The surface this binder covers is a stretch of β-sheet and its neighbouring loops on a bacterial thioesterase domain-containing protein. Greasy side chains lie across the strands, with charged ones among them and at the edge. The binder is a 78-residue miniprotein that meets this patch mainly with its second helix and first strand.

Target sequence: MFDYPLYLKQLTAGEPVNNPFLDFLQIKAETVEKGYARFSMKIRPEFLQGAGIMQGGLGIALSSEAAAHAVMSTMAPGENLTTIELKNNFLSMASQGRLTAEATVFKRGRTLVFVDCTVKDDTGKYISKSSATLMIIPPKTD

Starting binder: MNLEEALKEAKEKLSPENYEIVRLVLEGMYDDREFMRDNGIKSLTVYLPFKGGEPVKSLIIEVEEDENGEIVFKLSFQ

Structure prediction before any mutation:
């Protein structure tokens, strides 16, 4: 069983964590606080489609990671997490620089968690806006 | 249909494992129904993972209120 509180403690302390997806995309966890996460990612040449514009899925991946970590910061030991739904609005194209995602939990129910995330480029231009619904899976008990 | 009826339909149509996922979502939507209403959140689409590599199936859960203000569910299995 994955230990989300330990994972998050190690991540915020700058220690190595078991998250190969963050390593693969070179996503940096800038801040994780209760109900909030700020993650960033440099746009690499490998992210560009044939017209030289970042493939939009990379922005979604950044948003999804930020949203999940914002929710992780609200979790109790033994709880699990899964994404139910994420809607993304593409607002501007991006082709270079560093993107920053800011995710905020705006409602933590007993089971459902509702999260907003924005992605901006390094000039402050909005690249995307997403809304996600995640589910807390309680620990198994008798 | 109400929460109890929605849970029954889900139990009849889903594997036990997928039912548990959907049950948590339905109960959560019921618990947070005022928040969802106040924020215009009228549906959730749930993609249901399978153990053993089976295709993911999905479920659209729509909500509204009846004339008495009680939450009403509609389930669409895909």
């Amino acid at each position: 069983m994955f230990d989300y509180p330990l994972y998050l403690k190690q991540l915020t302390a700058g220690e190595p964590v078991n998250n190969p997806f963050l390593d693969f995309l070179q996503i940096k966890a800038e801040t994780v606080e209760k109900g909030y996460a700020r993650f960033s990612m440099k746009i690499r040449p490998e992210f560009l489609q044939g017209a030289g514009i970042m493939q939009g899925g990379l922005g979604i991946a950044l948003s999804s990671e930020a949203a999940a970590h914002a929710v992780m910061s609200t979790m109790a030991p033994g709880e699990n997490l899964t994404t139910i739904e994420l809607k993304n609005n593409f607002l501007s194209m991006a082709s270079q620089g560093r993107l920053t995602a800011e995710a905020t939990v705006f409602k933590r129910g007993r089971t459902l968690v509702f999260v907003d995330c924005t992605v901006k480029d390094d000039t402050g231009k909005y690249i995307s806006k997403s809304s996600a619904t995640l589910m807390i899976i309680p620990p198994k008990t008798d | 249909m109400n929460l109890e009826e929605a849970l029954k339909e889900a139990k009849e149509k889903l594997s036990p494992e997928n039912y548990e996922i959907v049950r948590l979502v339905l109960e959560g939507m019921y618990d947070d129904r005022e928040f969802m209403r106040d924020n215009g959140i009228k549906s959730l689409t749930v993609y249901l993972p399978f153990k053993g590599g089976e295709p993911v199936k999905s479920l659209i859960i729509e909500v509204e209120e009846d004339e008495n203000g009680e939450i009403v569910f509609k389930l669409s299995f895909q």

At the outset, the binder's Leu24 and Val25 rest on the target's Met135, while its Phe35, Met36 and Ile41 gather around the target's Phe114. Binder Asp31 forms a salt bridge with target Arg110, and the backbone of binder Thr45 hydrogen-bonds to target Glu85.

Every structure here is modelled, and each effect comes from comparing predicted interfaces rather than from an experiment. Each trial applies its swaps to the baseline, the best design up to that point.

Trial 1 swaps the binder's Met29 to Phe, and the predicted effect on binding is unfavorable. The methionine only grazes the target's Leu112, and with phenylalanine the model cannot place the binder reliably. A rigid ring may fit poorly where a flexible chain can bend out of the way.

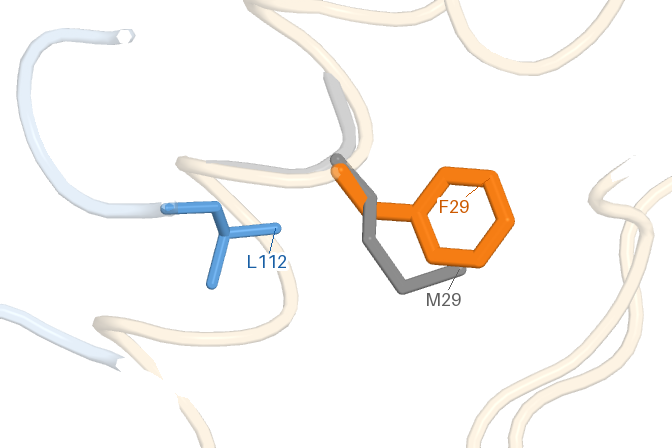
Met29 to Phe beside target Leu112, with the old side chain in gray, the new one in orange and the target's residues in blue. Only one of the repeated predictions is pictured each time, with dashes for its possible hydrogen bonds; only those that persist from model to model count as bonds in the text.

In trial 2, when Gly28 is changed to His, contact with the target should weaken. The glycine lies just against the target's Thr111 and Leu112, and the histidine variant has no dependable docking position. Having no side chain probably lets the helix sit close here.

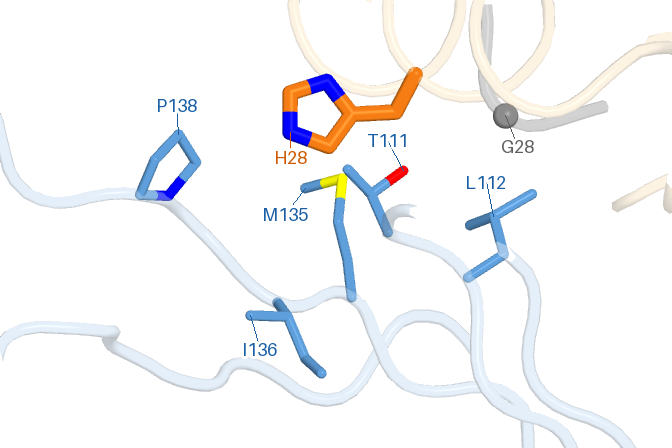
Gly28 to His, with target Thr111, Leu112 and Met135 nearby.

Trial 3 swaps Ile21 to Phe, and the predicted grip on the target tightens greatly. Isoleucine hardly reaches the target's Met135, whereas phenylalanine lies against Thr82, Ile84, Met135 and Ile137. The larger ring seems to cover a greasy patch that was left open. Farther along the helix, binder Asp32 also settles against target Phe114. This variant becomes the baseline.

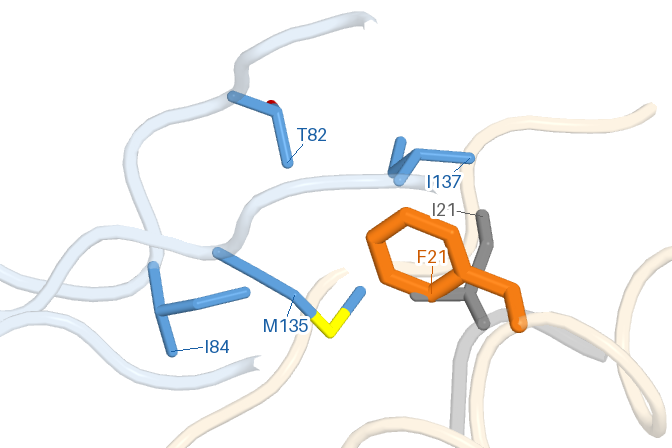
Ile21 to Phe among target Thr82, Ile84, Met135 and Ile137.

Trial 4 pairs Glu27 to Trp with Thr45 to Lys, for an unfavorable effect on predicted binding. In the baseline, Glu27 makes a salt bridge with the target's Arg110, but tryptophan finds no lasting contact. Lysine keeps the hydrogen bond to target Glu85, which comes from the backbone. The missing bridge is the likelier cost, though neither swap is tested alone.

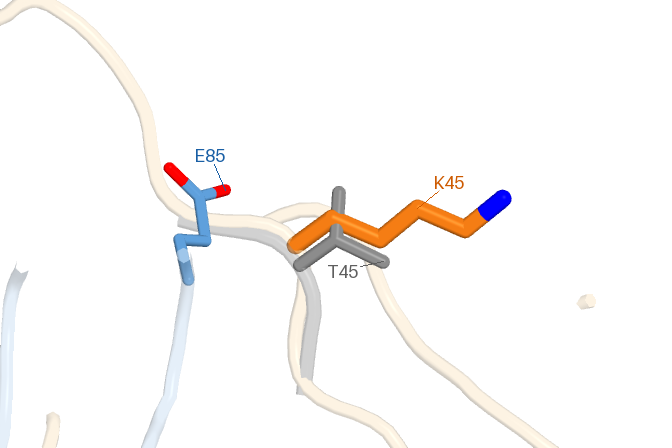
Thr45 to Lys beside target Glu85.

With Glu27 to Arg and Ser43 to Glu in trial 5, contact should weaken. Arginine puts a positive charge beside the target's Arg110, presumably trading attraction for repulsion. Position 43 only skims target Glu85 before and after. Elsewhere, binder Leu24 loses its backbone hydrogen bond to target Thr111, and the binder's Asp32 and Leu44 slip off Phe114 and Glu85, respectively.

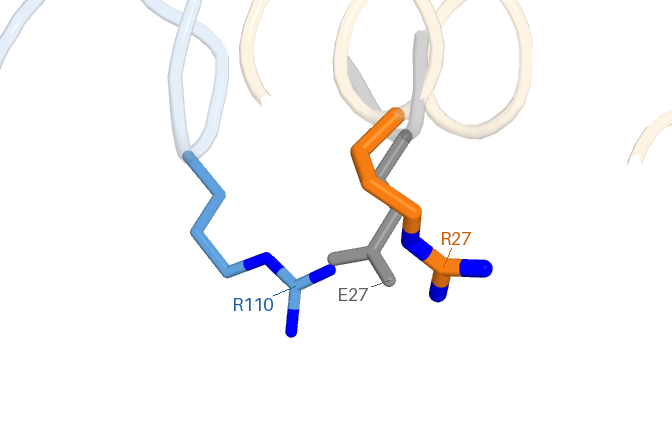
Glu27 to Arg next to target Arg110.

Trial 6 combines Leu24 to Tyr with Glu27 to Pro, and the modelled grip loosens sharply. Leu24 had nestled against the target's Met135 and Pro138, and Glu27 had paired with Arg110. The variant has no trustworthy placement. Tyrosine may be too bulky, and proline both removes the charge and tends to disrupt a helix.

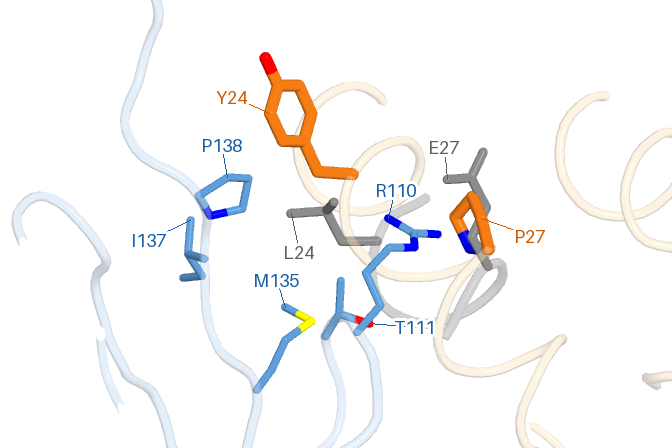
Leu24 to Tyr and Glu27 to Pro, laid onto the earlier design's pose near target Arg110, Thr111, Met135 and Pro138.

Trial 7 makes the swaps Gly28 to Phe and Ser43 to Tyr, which are predicted to be strongly unfavorable. Both small residues had only brushed the target, Gly28 at Thr111 and Leu112, and Ser43 at Glu85. With rings in their place, the docking becomes uncertain. Crowding at position 28 would agree with the histidine result, but the tyrosine may contribute.

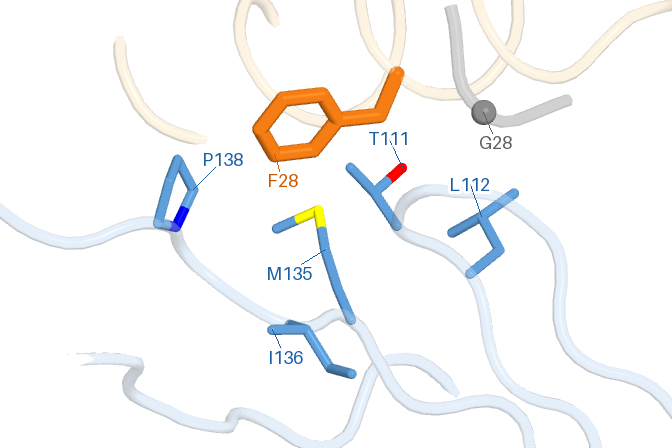
Gly28 to Phe near target Thr111, Leu112 and Met135.

When Asp31 becomes Glu in trial 8, contact should persist about unchanged. Either acid bridges to the target's Arg110, so the extra length seems to matter little here. Binder Leu44 loses its contact with target Glu85, and the baseline keeps Asp31.

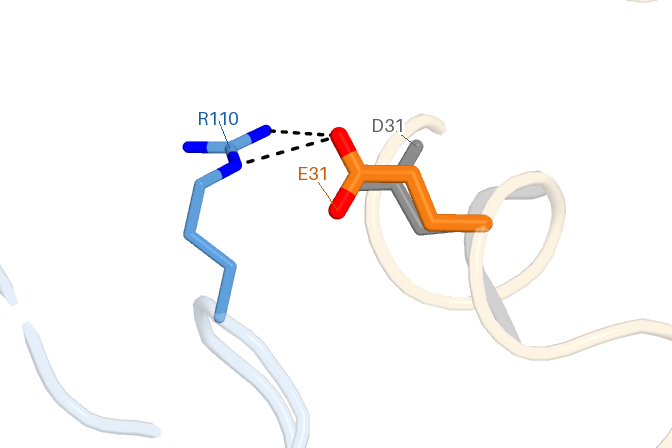
Asp31 to Glu beside target Arg110.

Trial 9 swaps Leu24 to Ile, and the predicted grip loosens. Isoleucine rests on the target's Thr111 and Met135, but gives up Pro138 and the backbone hydrogen bond to Thr111. The salt bridge from binder Glu27 to target Arg110 also goes. The two side chains are equally large, so branching nearer the backbone probably shifts how the helix sits.

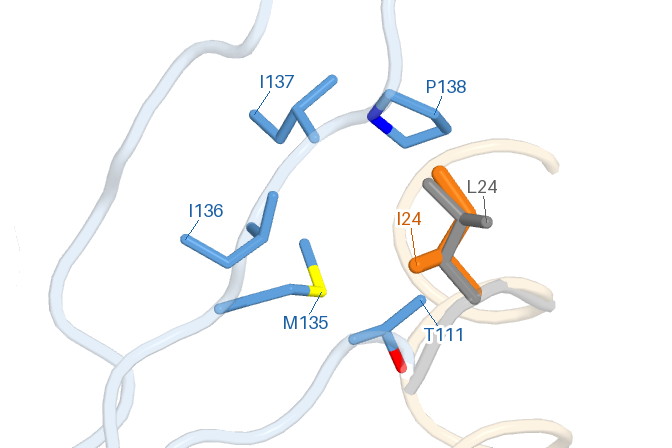
Leu24 to Ile among target Thr111, Met135 and Pro138.

Trial 10 brings Arg33 to Tyr together with Phe35 to Tyr, and the computed effect is favorable for binding. Position 33 has no consistent contact with the target in either form. Tyr35 lies against the target's Phe106, Lys107 and Phe114, just as phenylalanine did, and binder Asp32 gains contact with Lys107. These contacts do not reveal which swap helps. Both are carried into the baseline.

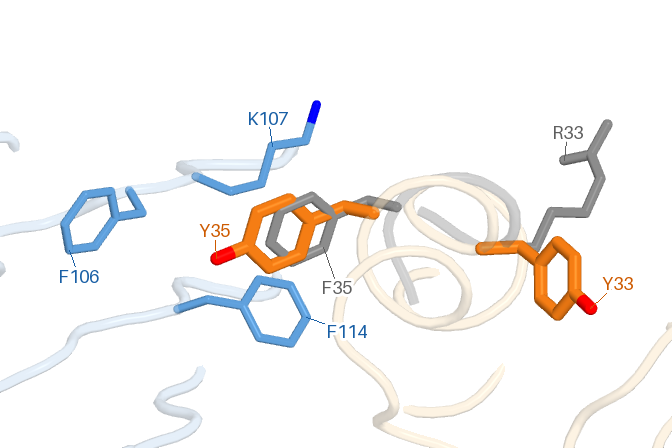
Phe35 to Tyr and Arg33 to Tyr, with target Phe106, Lys107 and Phe114.

When Ile41 to Leu and Leu44 to Ala are applied in trial 11, contact should weaken considerably. Ile41 had leaned on the target's Phe114, while Leu44 spanned Ile84, Glu85 and Thr133. The model no longer settles on a clear arrangement. Alanine is probably too short to cover that part of the sheet, although the reshaped side chain at 41 could share the blame.

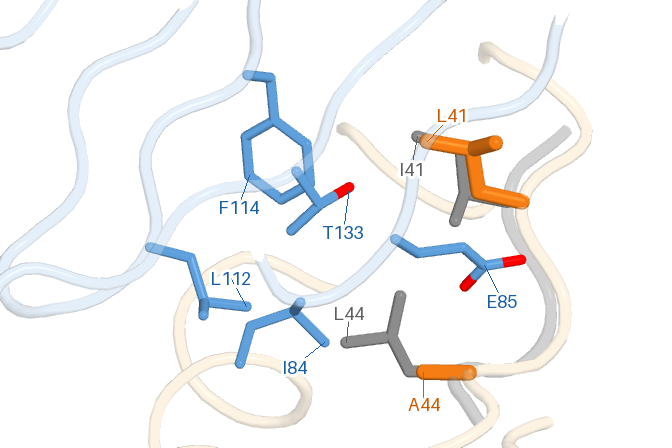
Leu44 to Ala and Ile41 to Leu, with target Ile84, Glu85, Phe114 and Thr133.

Trial 12 joins Leu24 to Phe with Asp31 to Gln, and the expected grip loosens markedly. The binder can no longer be positioned with confidence. A ring may not fit leucine's place by the target's Met135 and Pro138, and neutral glutamine cannot replace the salt bridge to Arg110.

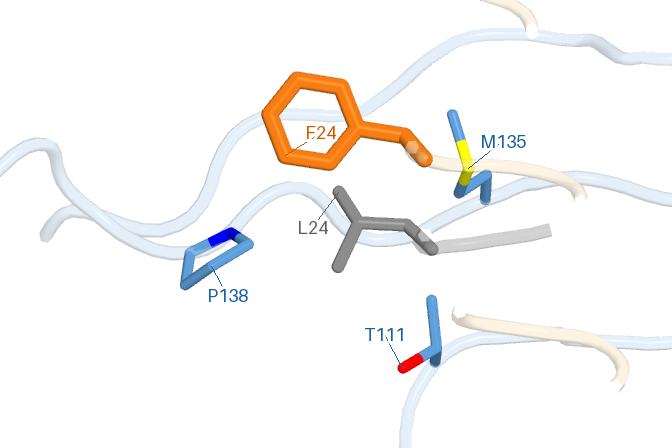
Leu24 to Phe near target Thr111, Met135 and Pro138.

Trial 13 tries Gly28 to Arg with Tyr35 to Lys, a pair predicted to be highly unfavorable. Again no reliable docking emerges. Arginine brings bulk to the close approach by the target's Thr111 and Leu112. Lysine removes the ring that lay on Phe106 and Phe114, and would add a positive charge near Lys107. Either could be costly.

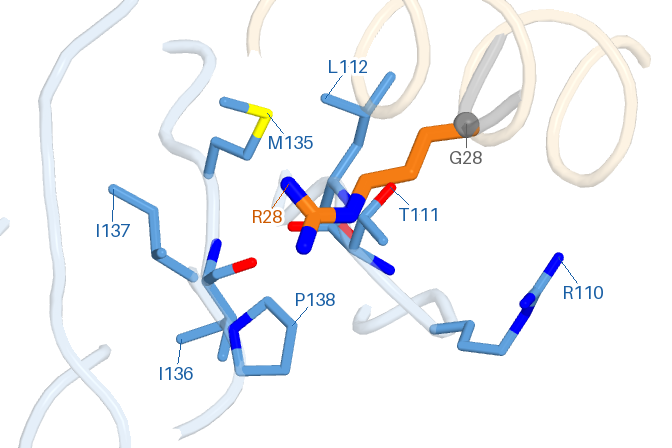
Gly28 to Arg, laid onto the earlier design's pose near target Arg110, Thr111, Leu112 and Met135.

With Leu24 to Val and Gly28 to Ala in trial 14, contact should weaken a great deal. Modest as the swaps look, they leave the binder's position in doubt. Valine is shorter than leucine and may fall short of the target's Met135 and Pro138, while even alanine's methyl could crowd Thr111 and Leu112.

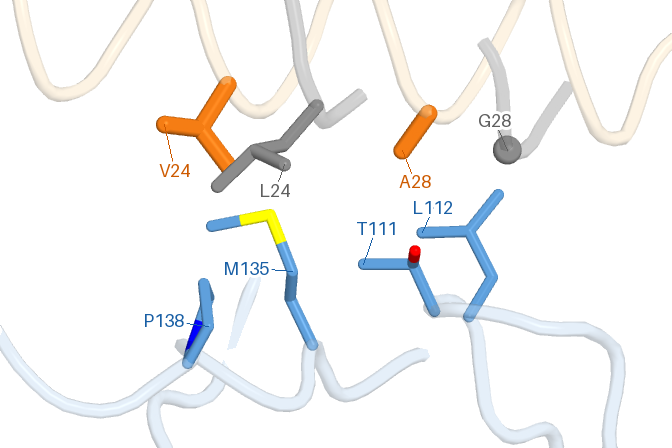
Leu24 to Val and Gly28 to Ala, with target Thr111, Leu112, Met135 and Pro138.

Trial 15 swaps Asp31 to Glu and Asp32 to Glu, and the predicted grip tightens. Glu31 keeps the bridge to the target's Arg110. Glu32 keeps aspartate's salt bridge to Lys107 and its packing against Lys107 and Phe114, and now reaches Gly109 too. Binder Met29 also comes to rest on target Leu112. Since Glu31 alone was neutral on an earlier baseline, the longer reach at 32 is the likelier source, though the two may cooperate. Both join the baseline.

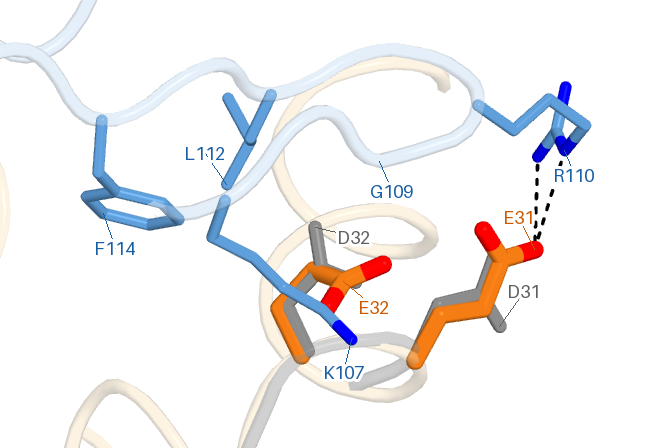
Asp32 to Glu and Asp31 to Glu, with target Lys107, Gly109, Arg110 and Phe114.

Trial 16 couples Phe21 to Pro with Leu44 to Thr, and the computed effect is strongly unfavorable. Proline leaves the target's Thr82 and Ile84 and scarcely meets Met135. Threonine hydrogen-bonds to Glu85 but abandons leucine's packing across Ile84, Glu85 and Thr133. The binder's Val25 and Met29 also lose their hold on Met135 and Leu112. One new hydrogen bond apparently cannot repay so much lost nonpolar contact.

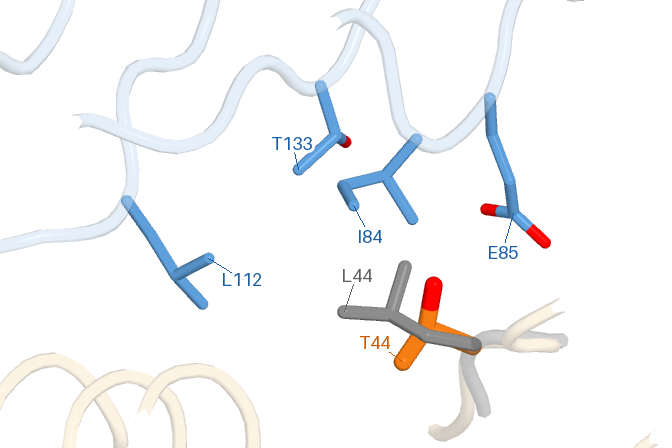
Leu44 to Thr near target Ile84, Glu85 and Thr133.

When Glu27 to Arg and Ile41 to Met are applied in trial 17, contact should weaken. Methionine still touches the target's Phe114, but arginine once more faces Arg110 with a like charge, and binder Met29 comes away from target Leu112. Arg27 has now fared worse with two different partners, which points toward repulsion.

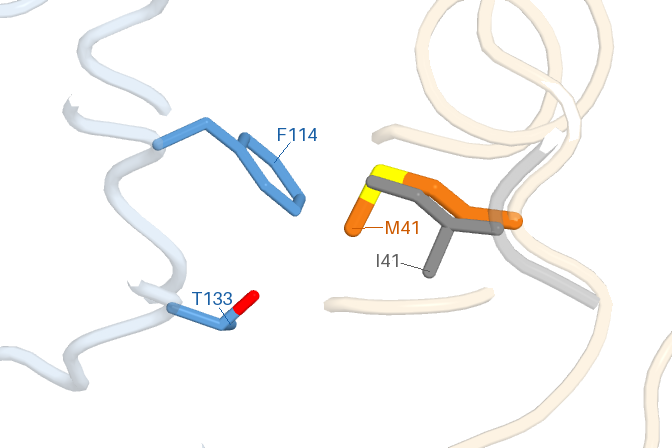
Ile41 to Met, with target Phe114 and Thr133.

Trial 18 reverts Glu31 to Asp and Tyr35 to Phe, and the modelled grip loosens. Asp31 still bridges to the target's Arg110, and Phe35 still lies on Phe106, Lys107 and Phe114. The losses come elsewhere in the binder: Leu24's hydrogen bond to Thr111, Glu27's bridge to Arg110 and Glu32's packing on Lys107. Glu31, Tyr35 or both may help seat the helix.

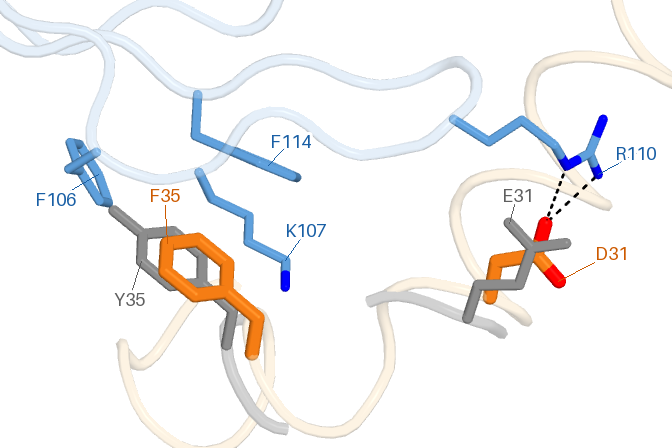
Tyr35 to Phe and Glu31 to Asp, with target Phe106, Lys107, Arg110 and Phe114.

The best design overall is the one from trial 15, carrying Phe21, Glu31, Glu32, Tyr33 and Tyr35. Its interface is modelled with confidence, and it is predicted to bind far better than the starting design.

Final binder: MNLEEALKEAKEKLSPENYEFVRLVLEGMYEEYEYMRDNGIKSLTVYLPFKGGEPVKSLIIEVEEDENGEIVFKLSFQ

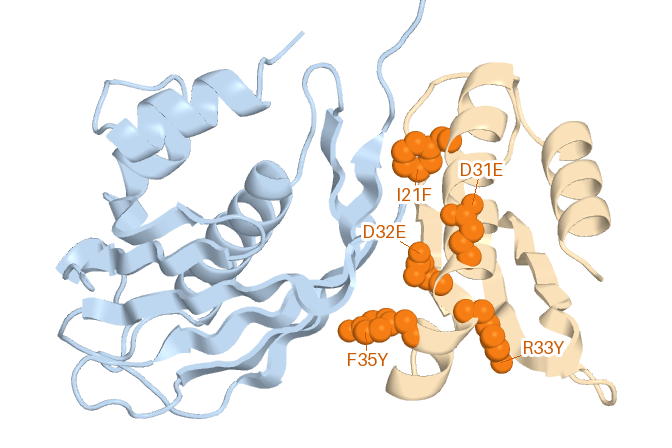
The whole final complex, with the target in pale blue, the binder in pale orange and the side chains that differ from the start as orange spheres.

For this target, the predictions favor well-fitted nonpolar side chains over the sheet and acids facing its basic edge. The clearest gain comes from phenylalanine at binder position 21, covering the target's Thr82, Ile84 and Met135. Leucine suits position 24, beside Val25 on the target's Met135, and position 44, across Ile84 and Thr133, where Thr45 adds a backbone hydrogen bond to Glu85. Around the target's Phe114, the favored set is an aromatic ring at 35 (tyrosine in the best design) with Met36 and Ile41. Acids at binder positions 27 and 31 pair with target Arg110, and glutamate at 32 pairs with Lys107.

The predictions argue against positive charge near the target's Arg110, a ring in place of the binder's Met29, and smaller side chains at 21 or 44. Every variant that replaces Leu24 or Gly28 also fares worse, though most carry a second swap. A light contact can mean room to fill, as at 21, or apparently no room at all, as at 28, where the predictions favor keeping glycine.